# Nanobody mutations at an OmpR/PhoB-type protein interface

Target, an OmpR/PhoB-type domain-containing protein from Sphingomonadales: MAQKILSEIEIPLLDQAVAQRGYALVLGRPCAAPDRGVAAILRAWRPGMRIRSTHVPEIAVAGCAAWLTAALDAGAADAVSYPVNPYELAARLDVRVRSHMPGDTRIGDLRIDRVRRTIARAGIPIPLVPREFALLLYLAERHGEFVSRRELLEQVWGLRFDPGTNVVAVHISKLRAKIDRGFAAPMIRGVKGLGYRLDAA

Starting nanobody: QVKLEESGGGLVQAGGSLRLSCAASGRTSSILVTGWFRQTPGKERELVAAINFLDGSIHYADSVKGRFTISRDNAKSTVYLQMNSLKPEDTAVYYCAAQTFSGRRAYWGPGTQVTVSS

Predicted starting complex, target first:
């Protein structure tokens, strides 16, 4: 599945430039919590705007070179100005996506290595079975958001229907026993009707 | 909301010159940058030159630096590409495109053929 670049503006040739690097360009309005497949956001920027960095890098396209410093100070992960070289911009996007890669994700004292599929809490390695790791990673990618039981069944277990089983609750319980028990603050919260959420401790 | 139309293309011998024009109509005051692009058959479209209307900055592709000059006439909403010392490898369909700062779209002209004979 190709990762997406969500762009607020259409820049000539950018779609083919990012495609050469394995991305799909999608035009749309950036939001605070972009869809799972979005790897970076490209935004038109003017002085006075704030960049709301959430889970992915945001790159500013400034109207002129004089605005670049202000865009970076406002929180942009990178900035370019018109005239835009679309292949340079695609390279900058790729660099920022790679440097934001989830291979060393931190949420509070929890560290997740996506490449090695390992985790640690407060520097203590915690062994997880593959399903427990997949569950934790999915919650971590949506840090601070409730994820419903139905969504977890579909996305972590690959089930398109609700079998009525306790499999999600059982795995949450196993995960809590490993990452919450024995640590200062629990990180996994469950709320009936809303699902589960990973919080920074 | 912005319409672009190129003119000035044609056949020219190597070493010759052509001047392309990109006339804009519609909401032309919203244009931030206008650029020239070209495409040869079987190849991807490439940026040739561009001019930023806000600060006047100009970009040229390495292959045309020193030979091509981009300029504008704000009163006529027209951007020019003066192409000197033309080479057969400059043969292409030339397109102008405009980007507005607040708009979500780039606007393209239909293109004009430039053919440089050896």
């Amino acid at each position: 599945m190709a990762q997406k670049i969500l762009s607020e503006i259409e820049i000539p040739l950018l779609d083919q430039a990012v495609a050469q690097r394995g991305y799909a360009l999608v035009l749309g309005r950036p939001c605070a919590a972009p869809d799972r497949g979005v790897a970076a956001i490209l935004r038109a920027w003017r002085p006075g705007m704030r960049i709301r960095s959430t889970h992915v890098p945001e790159i500013a396209v400034a109207g002129c070179a004089a605005w670049l410093t202000a865009a970076l100070d406002a929180g942009a992960a990178d900035a370019v100005s018109y005239p835009v070289n679309p292949y340079e911009l695609a390279a900058r996007l790729d660099v920022r996506v790679r440097s934001h890669m989830p291979g060393d994700t931190r949420i509070g004292d929890l560290r997740i290595d996506r490449v090695r599929r390992t985790i640690a809490r407060a520097g203590i390695p915690i062994p997880l079975v593959p399903r427990e790791f997949a569950l934790l990673l999915y919650l971590a990618e949506r840090h601070g958001e409730f994820v419903s039981r139905r969504e977890l069944l579909e996305q972590v277990w690959g089930l398109r229907f609700d079998p009525g089983t306790n499999v999600v609750a059982v795995h949450i319980s196993k995960l809590r026993a490993k990452i919450d028990r024995g640590f200062a603050a629990p990180m996994i919260r469950g709320v009936k009707g809303l699902g589960y959420r990973l919080d920074a401790a | 909301q912005v319409k672009l139309e190129e003119s000035g293309g044609g056949l020219v011998q190597a070493g010759g010159s052509l001047r392309l024009s990109c006339a804009a109509s519609g909401r032309t005051s919203s244009i931030l940058v206008t650029g020239w692009f070209r495409q040869t058959p079987g190849k991807e479209r490439e940026l040739v030159a561009a001019i930023n209307f806000l600060d006047g900055s100009i970009h040229y592709a390495d292959s045309v630096k020193g030979r091509f000059t981009i300029s504008r006439d704000n009163a006529k909403s027209t951007v020019y590409l003066q192409m000197n010392s033309l080479k057969p490898e400059d043969t292409a369909v030339y397109y102008c495109a405009a980007q507005t700062f607040s708009g979500r779209r780039a606007y393209w002209g239909p293109g004009t053929q430039v053919t440089v004979s050896s």

The site consisted mainly of loops. CDR1 and CDR2 met target Gly63, Cys64, Tyr82 and Pro83, CDR3 ran alongside target Glu10, and the framework covered target Pro12, Leu13 and Gln16. All structures and binding effects came from computation rather than measurement. Numbering is sequential along each chain, and residues belong to the binder unless marked as the target's.

## 1. Asn52 to Ile

With Asn52 changed to Ile, the binder was predicted to grip the target far more loosely than the starting design. This CDR2 asparagine had hydrogen-bonded to the backbone of target Gly63 and Tyr82. The mutant could not be placed reliably, perhaps partly because an isoleucine side chain cannot form such bonds.

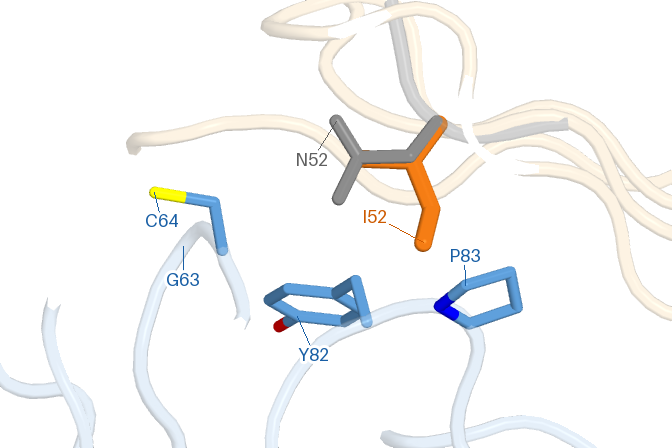
Asn52 to Ile overlaid on the earlier pose, with the old side chain gray, the new one orange, and target Gly63 and Tyr82 blue. The close-ups each come from a single predicted structure, whose polar contacts are dashed; the discussion ignores those that don't recur across predictions.

## 2. Arg104 to Leu

For the Arg104 to Leu mutant, predicted affinity rose. This CDR3 position kept its backbone hydrogen bond with target Glu10 and gained packing against target Glu8. Removing a positive charge near target Arg29 probably also relieved repulsion. The mutation was carried forward.

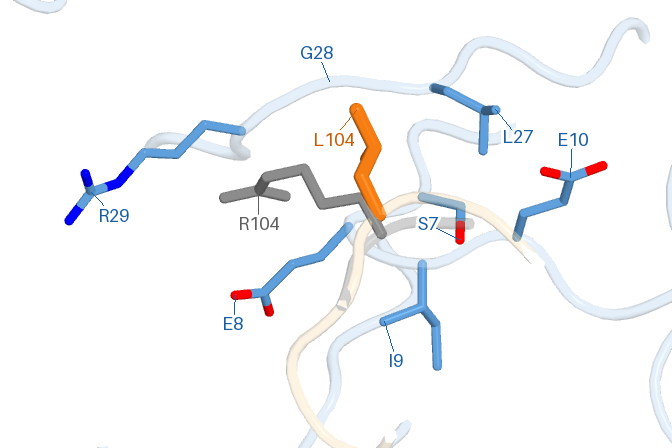
Arg104 to Leu beside target Glu8, Glu10 and Arg29.

## 3. Phe101 to Leu

Computed binding for Phe101 to Leu was roughly on a par with the best design so far. In CDR3, leucine still touched target Arg46 and Trp67 but no longer target Trp45 or Gly63. Leu32 picked up the latter contact, possibly compensating. Phe101 was retained.

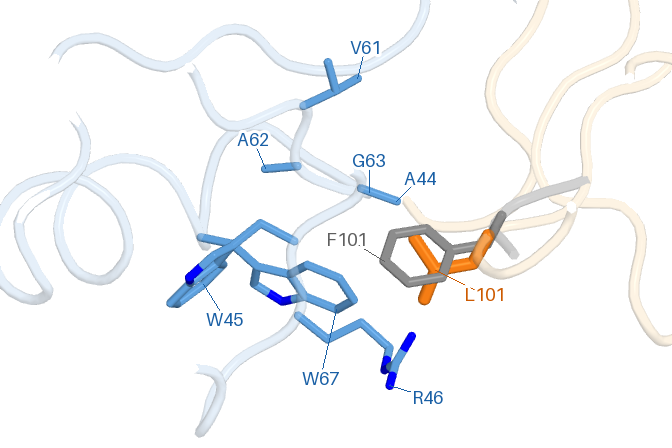
Phe101 to Leu among target Trp45, Arg46, Gly63 and Trp67.

## 4. Asn52 to Asp

When Asn52 to Asp was tried, modelled binding dropped sharply, and no dependable pose emerged. Aspartate matches asparagine in size but lacks its hydrogen-bond donor, and its charge probably suited the backbone carbonyls of target Gly63 and Tyr82 poorly.

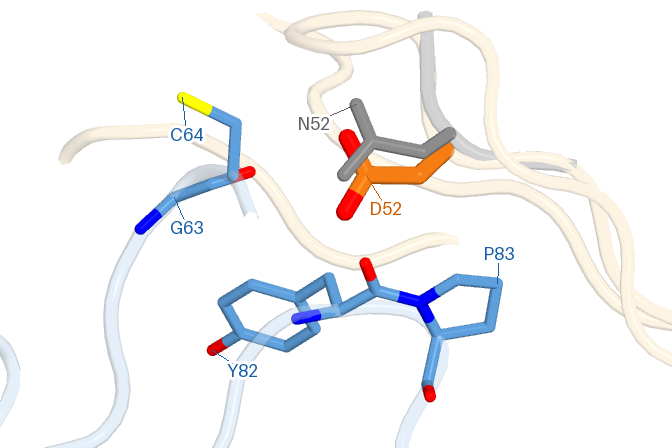
Asn52 to Asp overlaid on the earlier pose, near target Gly63 and Tyr82.

## 5. Ala106 to Arg

Ala106 to Arg pushed predicted binding steeply downward. The CDR3 alanine had lain against target Glu10 and Pro12, with its backbone hydrogen-bonded to the former. The mutant's placement was uncertain, but arginine may have been too bulky for so close an approach.

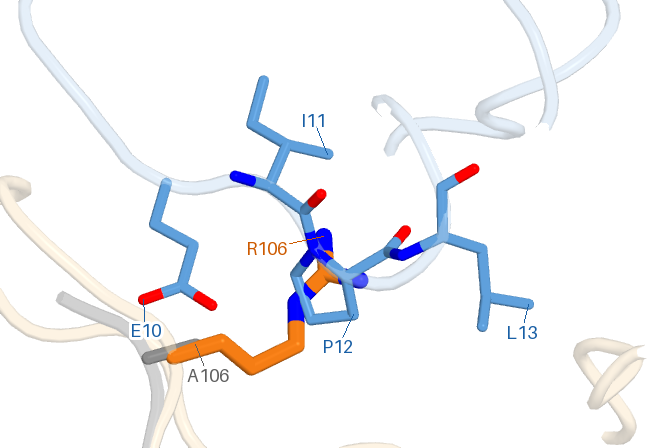
Ala106 to Arg overlaid on the earlier pose, near target Glu10 and Pro12.

## 6. Ala50 to Trp

Once Ala50 became Trp, the binder was expected to hold more loosely than the best design so far. The CDR2 indole reached target Tyr82 as well as Pro83, but Asn52 lost contact with that proline, suggesting crowding.

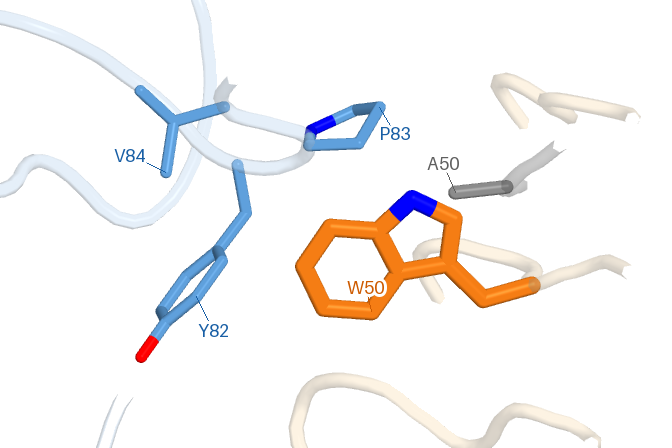
Ala50 to Trp beside target Tyr82 and Pro83.

## 7. Gln99 to Asn

For Gln99 to Asn, computed affinity rose. The CDR3 glutamine had rested against target Pro12 and Tyr82, whereas the shorter amide hydrogen-bonded to target Tyr82 and the target Glu10 backbone. Glutamine had made that backbone bond in the starting design, so the tyrosine bond was the likelier advantage. The Ser102 backbone also gained a bond to target Arg29. Asn99 was kept.

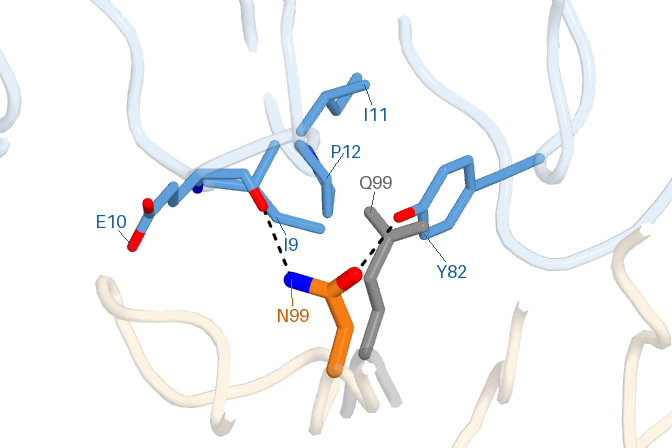
Gln99 to Asn with target Glu10, Pro12 and Tyr82.

## 8. Asn52 to Asp and Gly103 to Thr

Modelling Asn52 to Asp together with Gly103 to Thr gave a large loss of binding and no reliable pose. Gly103 in CDR3 had only grazed target Glu8 and Ile9. Because Asp52 alone had been similarly damaging, the threonine's effect remained unknown.

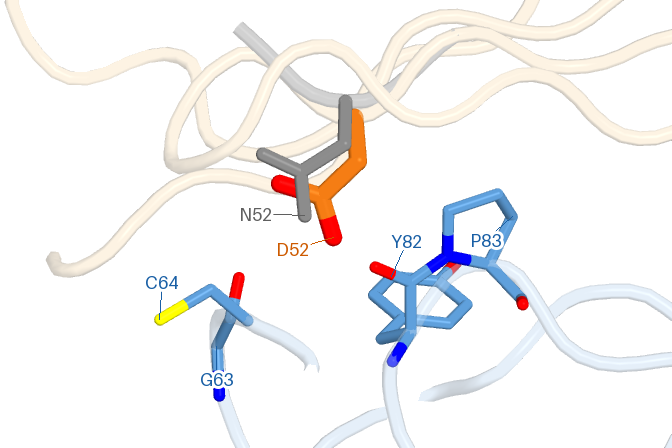
Asn52 to Asp from the double mutant, overlaid on the earlier pose near target Gly63 and Tyr82.

## 9. Val33 to Phe

When Val33 to Phe was tried, predicted binding fell steeply. The CDR1 valine had touched target Tyr82 and Pro83, but phenylalanine met only the tyrosine. Asn99 lost its bond and packing with that tyrosine while gaining contact with target Ile9, suggesting that the larger ring disturbed it.

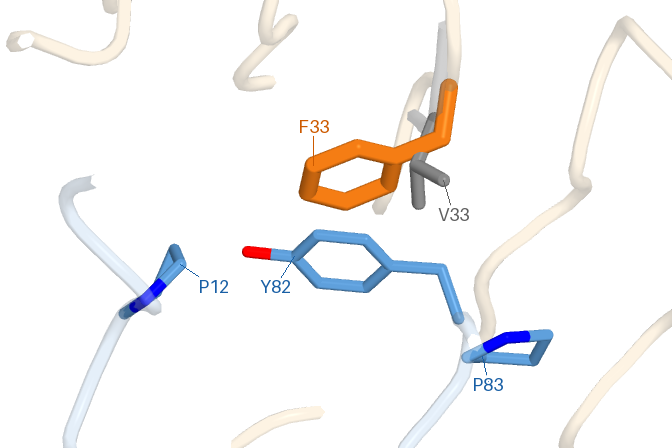
Val33 to Phe with target Pro12, Tyr82 and Pro83.

## 10. Val33 to Asp

Val33 to Asp drove computed binding far downward, leaving no trustworthy pose. Burying a carboxylate where valine had met the rings of target Tyr82 and Pro83 was probably costly.

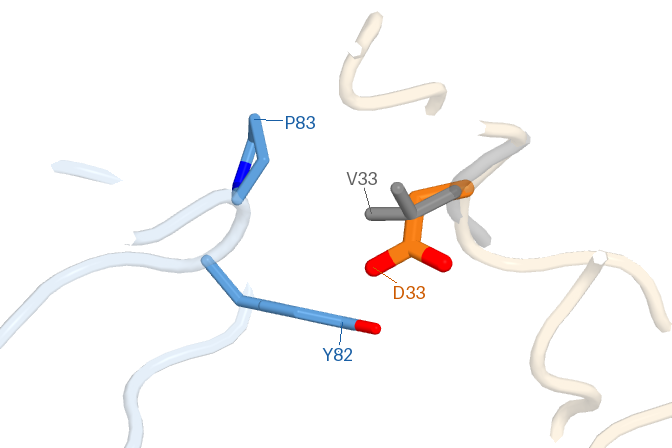
Val33 to Asp overlaid on the earlier pose, near target Tyr82 and Pro83.

## 11. Asn99 to Gln and Leu104 to Gly

With Asn99 to Gln and Leu104 to Gly, the predicted grip was far looser than that of the best design so far. Gln99 lacked the hydrogen bond to target Tyr82. Gly104 made backbone bonds with target Glu8 and Glu10 but gave up leucine's packing against target Glu8, Gly28 and Arg29. Phe101 also lost contacts. The two mutations' shares could not be separated.

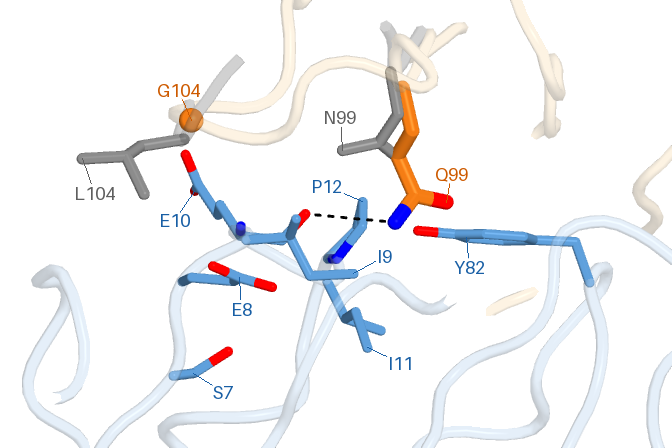
Asn99 to Gln and Leu104 to Gly with target Glu8, Glu10 and Tyr82.

## 12. Leu32 to Tyr and Ser102 to Asp

For the mutant combining Leu32 to Tyr and Ser102 to Asp, modelled affinity rose. In CDR1, Tyr32 settled against target Tyr82, which leucine had only brushed. In CDR3, Asp102 lost serine's backbone bond to target Arg29 and scarcely touched it, despite their opposite charges. Aromatic packing plausibly helped, but other contacts shifted too, and neither mutation was tested alone. Both were carried forward.

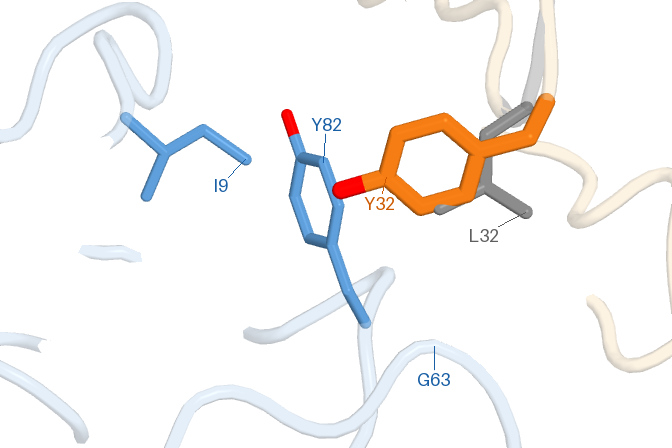
Leu32 to Tyr with target Ile9, Gly63 and Tyr82.

## 13. Tyr32 to Asn

The computed result for Tyr32 to Asn was a large loss of binding. The small polar side chain made no lasting target contact, supporting the idea that the ring's packing against target Tyr82 mattered.

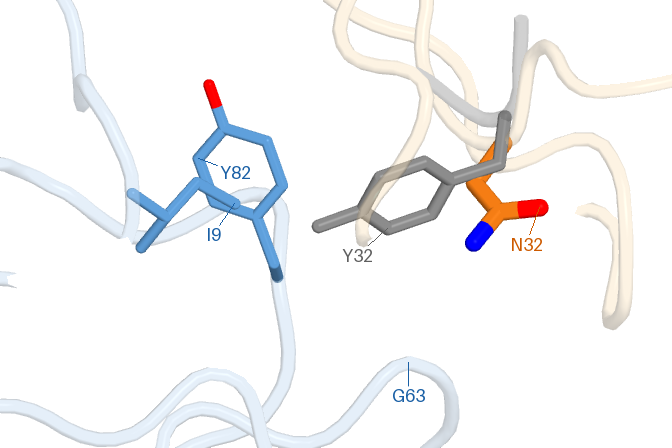
Tyr32 to Asn with target Ile9, Gly63 and Tyr82.

## 14. His59 to Tyr

When His59 to Tyr was tried, binding rose in the model. This CDR2 position stayed against target Pro83 and Asn85 and added a hydrogen bond to the latter, probably through tyrosine's longer reach. Tyr59 was kept.

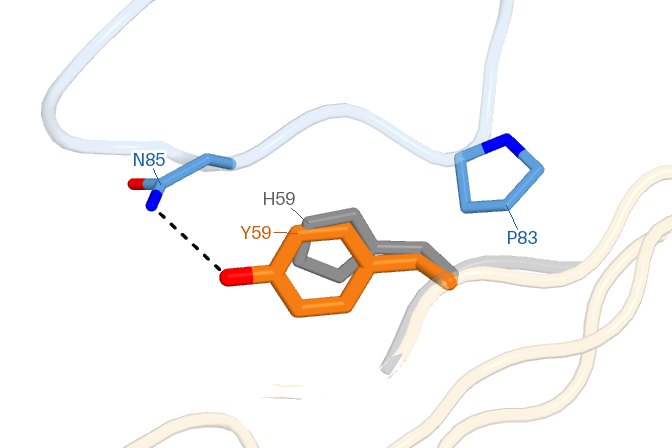
His59 to Tyr beside target Pro83 and Asn85.

## 15. Ala50 to Ile

Ala50 to Ile pushed predicted binding downward. Contact with target Pro83 persisted and Asn52 gained packing against target Tyr82, so the contacts did not explain the loss. As with tryptophan, extra bulk seemed unwelcome here.

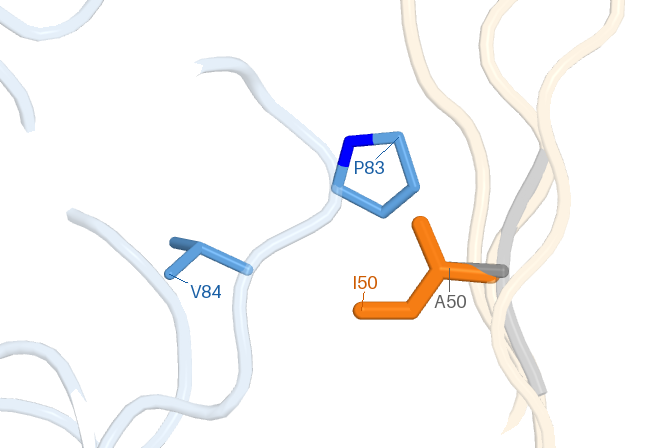
Ala50 to Ile beside target Pro83 and Val84.

## 16. Asn52 to Lys

Once Asn52 became Lys, the binder was predicted to hold far more loosely. Lysine still bonded to the backbone of target Gly63 and Tyr82, and some new packing appeared. However, Asp55 lost its contacts with target Cys64 and Ala65, and Tyr59 left target Pro83. The position therefore appeared to need a compact, neutral side chain as well as hydrogen bonds.

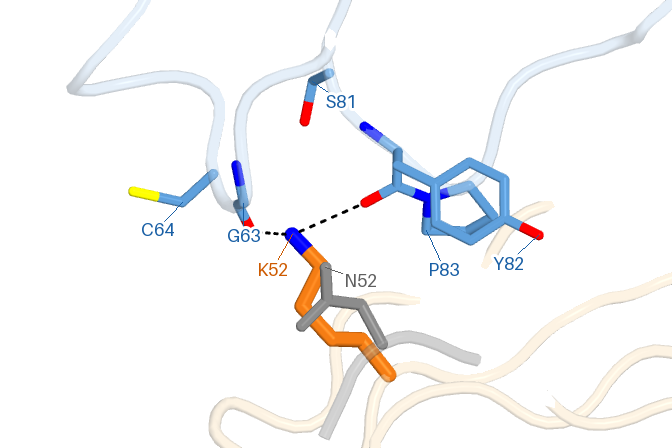
Asn52 to Lys with target Gly63, Cys64, Tyr82 and Pro83.

## 17. Leu54 to Ile

For Leu54 to Ile, predicted affinity stayed about level. This CDR2 residue kept contact with target Gly63 and added target Cys64, while framework Glu44 gained a hydrogen bond to target Gln16. Either aliphatic isomer seemed adequate, and Leu54 was retained.

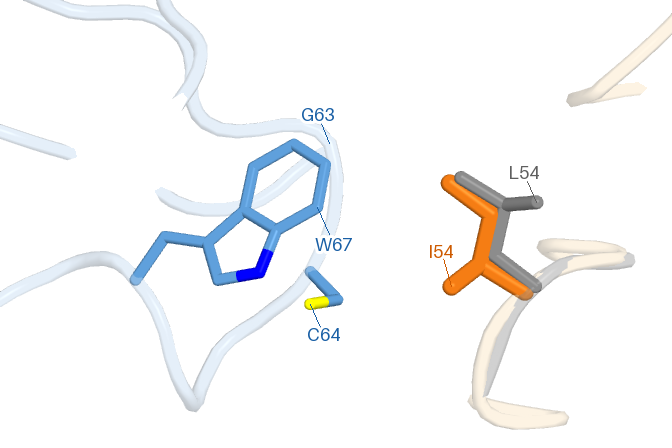
Leu54 to Ile with target Gly63, Cys64 and Trp67.

## Final design and target preferences

The best design overall carried Leu32 to Tyr, His59 to Tyr, Gln99 to Asn, Ser102 to Asp and Arg104 to Leu. It had a confidently modelled interface and was predicted to bind far better than the starting nanobody.

Final sequence: QVKLEESGGGLVQAGGSLRLSCAASGRTSSIYVTGWFRQTPGKERELVAAINFLDGSIYYADSVKGRFTISRDNAKSTVYLQMNSLKPEDTAVYYCAANTFDGLRAYWGPGTQVTVSS

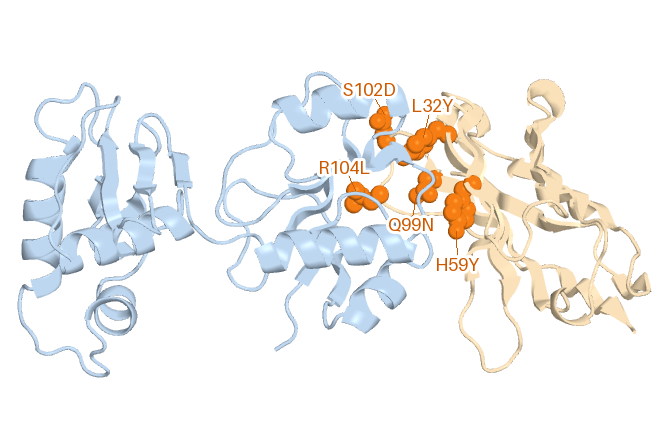
The final complex, with the target pale blue, the binder pale orange and the mutated side chains as orange spheres.

The predictions favored a binder that surrounded target Tyr82 and Pro83 with an aromatic ring at position 32, a compact hydrophobic residue at 33, a small one at 50, short neutral amides at 52 and 99, and a tyrosine at 59 reaching target Asn85. Alongside target Glu10, they favored backbone hydrogen bonds from an uncharged leucine at 104 and a small alanine at 106. Framework Phe37 and Trp108 covered target Pro12 but were never varied, while positions 54 and 101 tolerated the hydrophobic replacements tried.

The predictions argued against added bulk at 33, 50 and 106, negative charge at 33, a small polar residue at 32, positive charge near target Arg29, and hydrophobic or charged replacements for Asn52.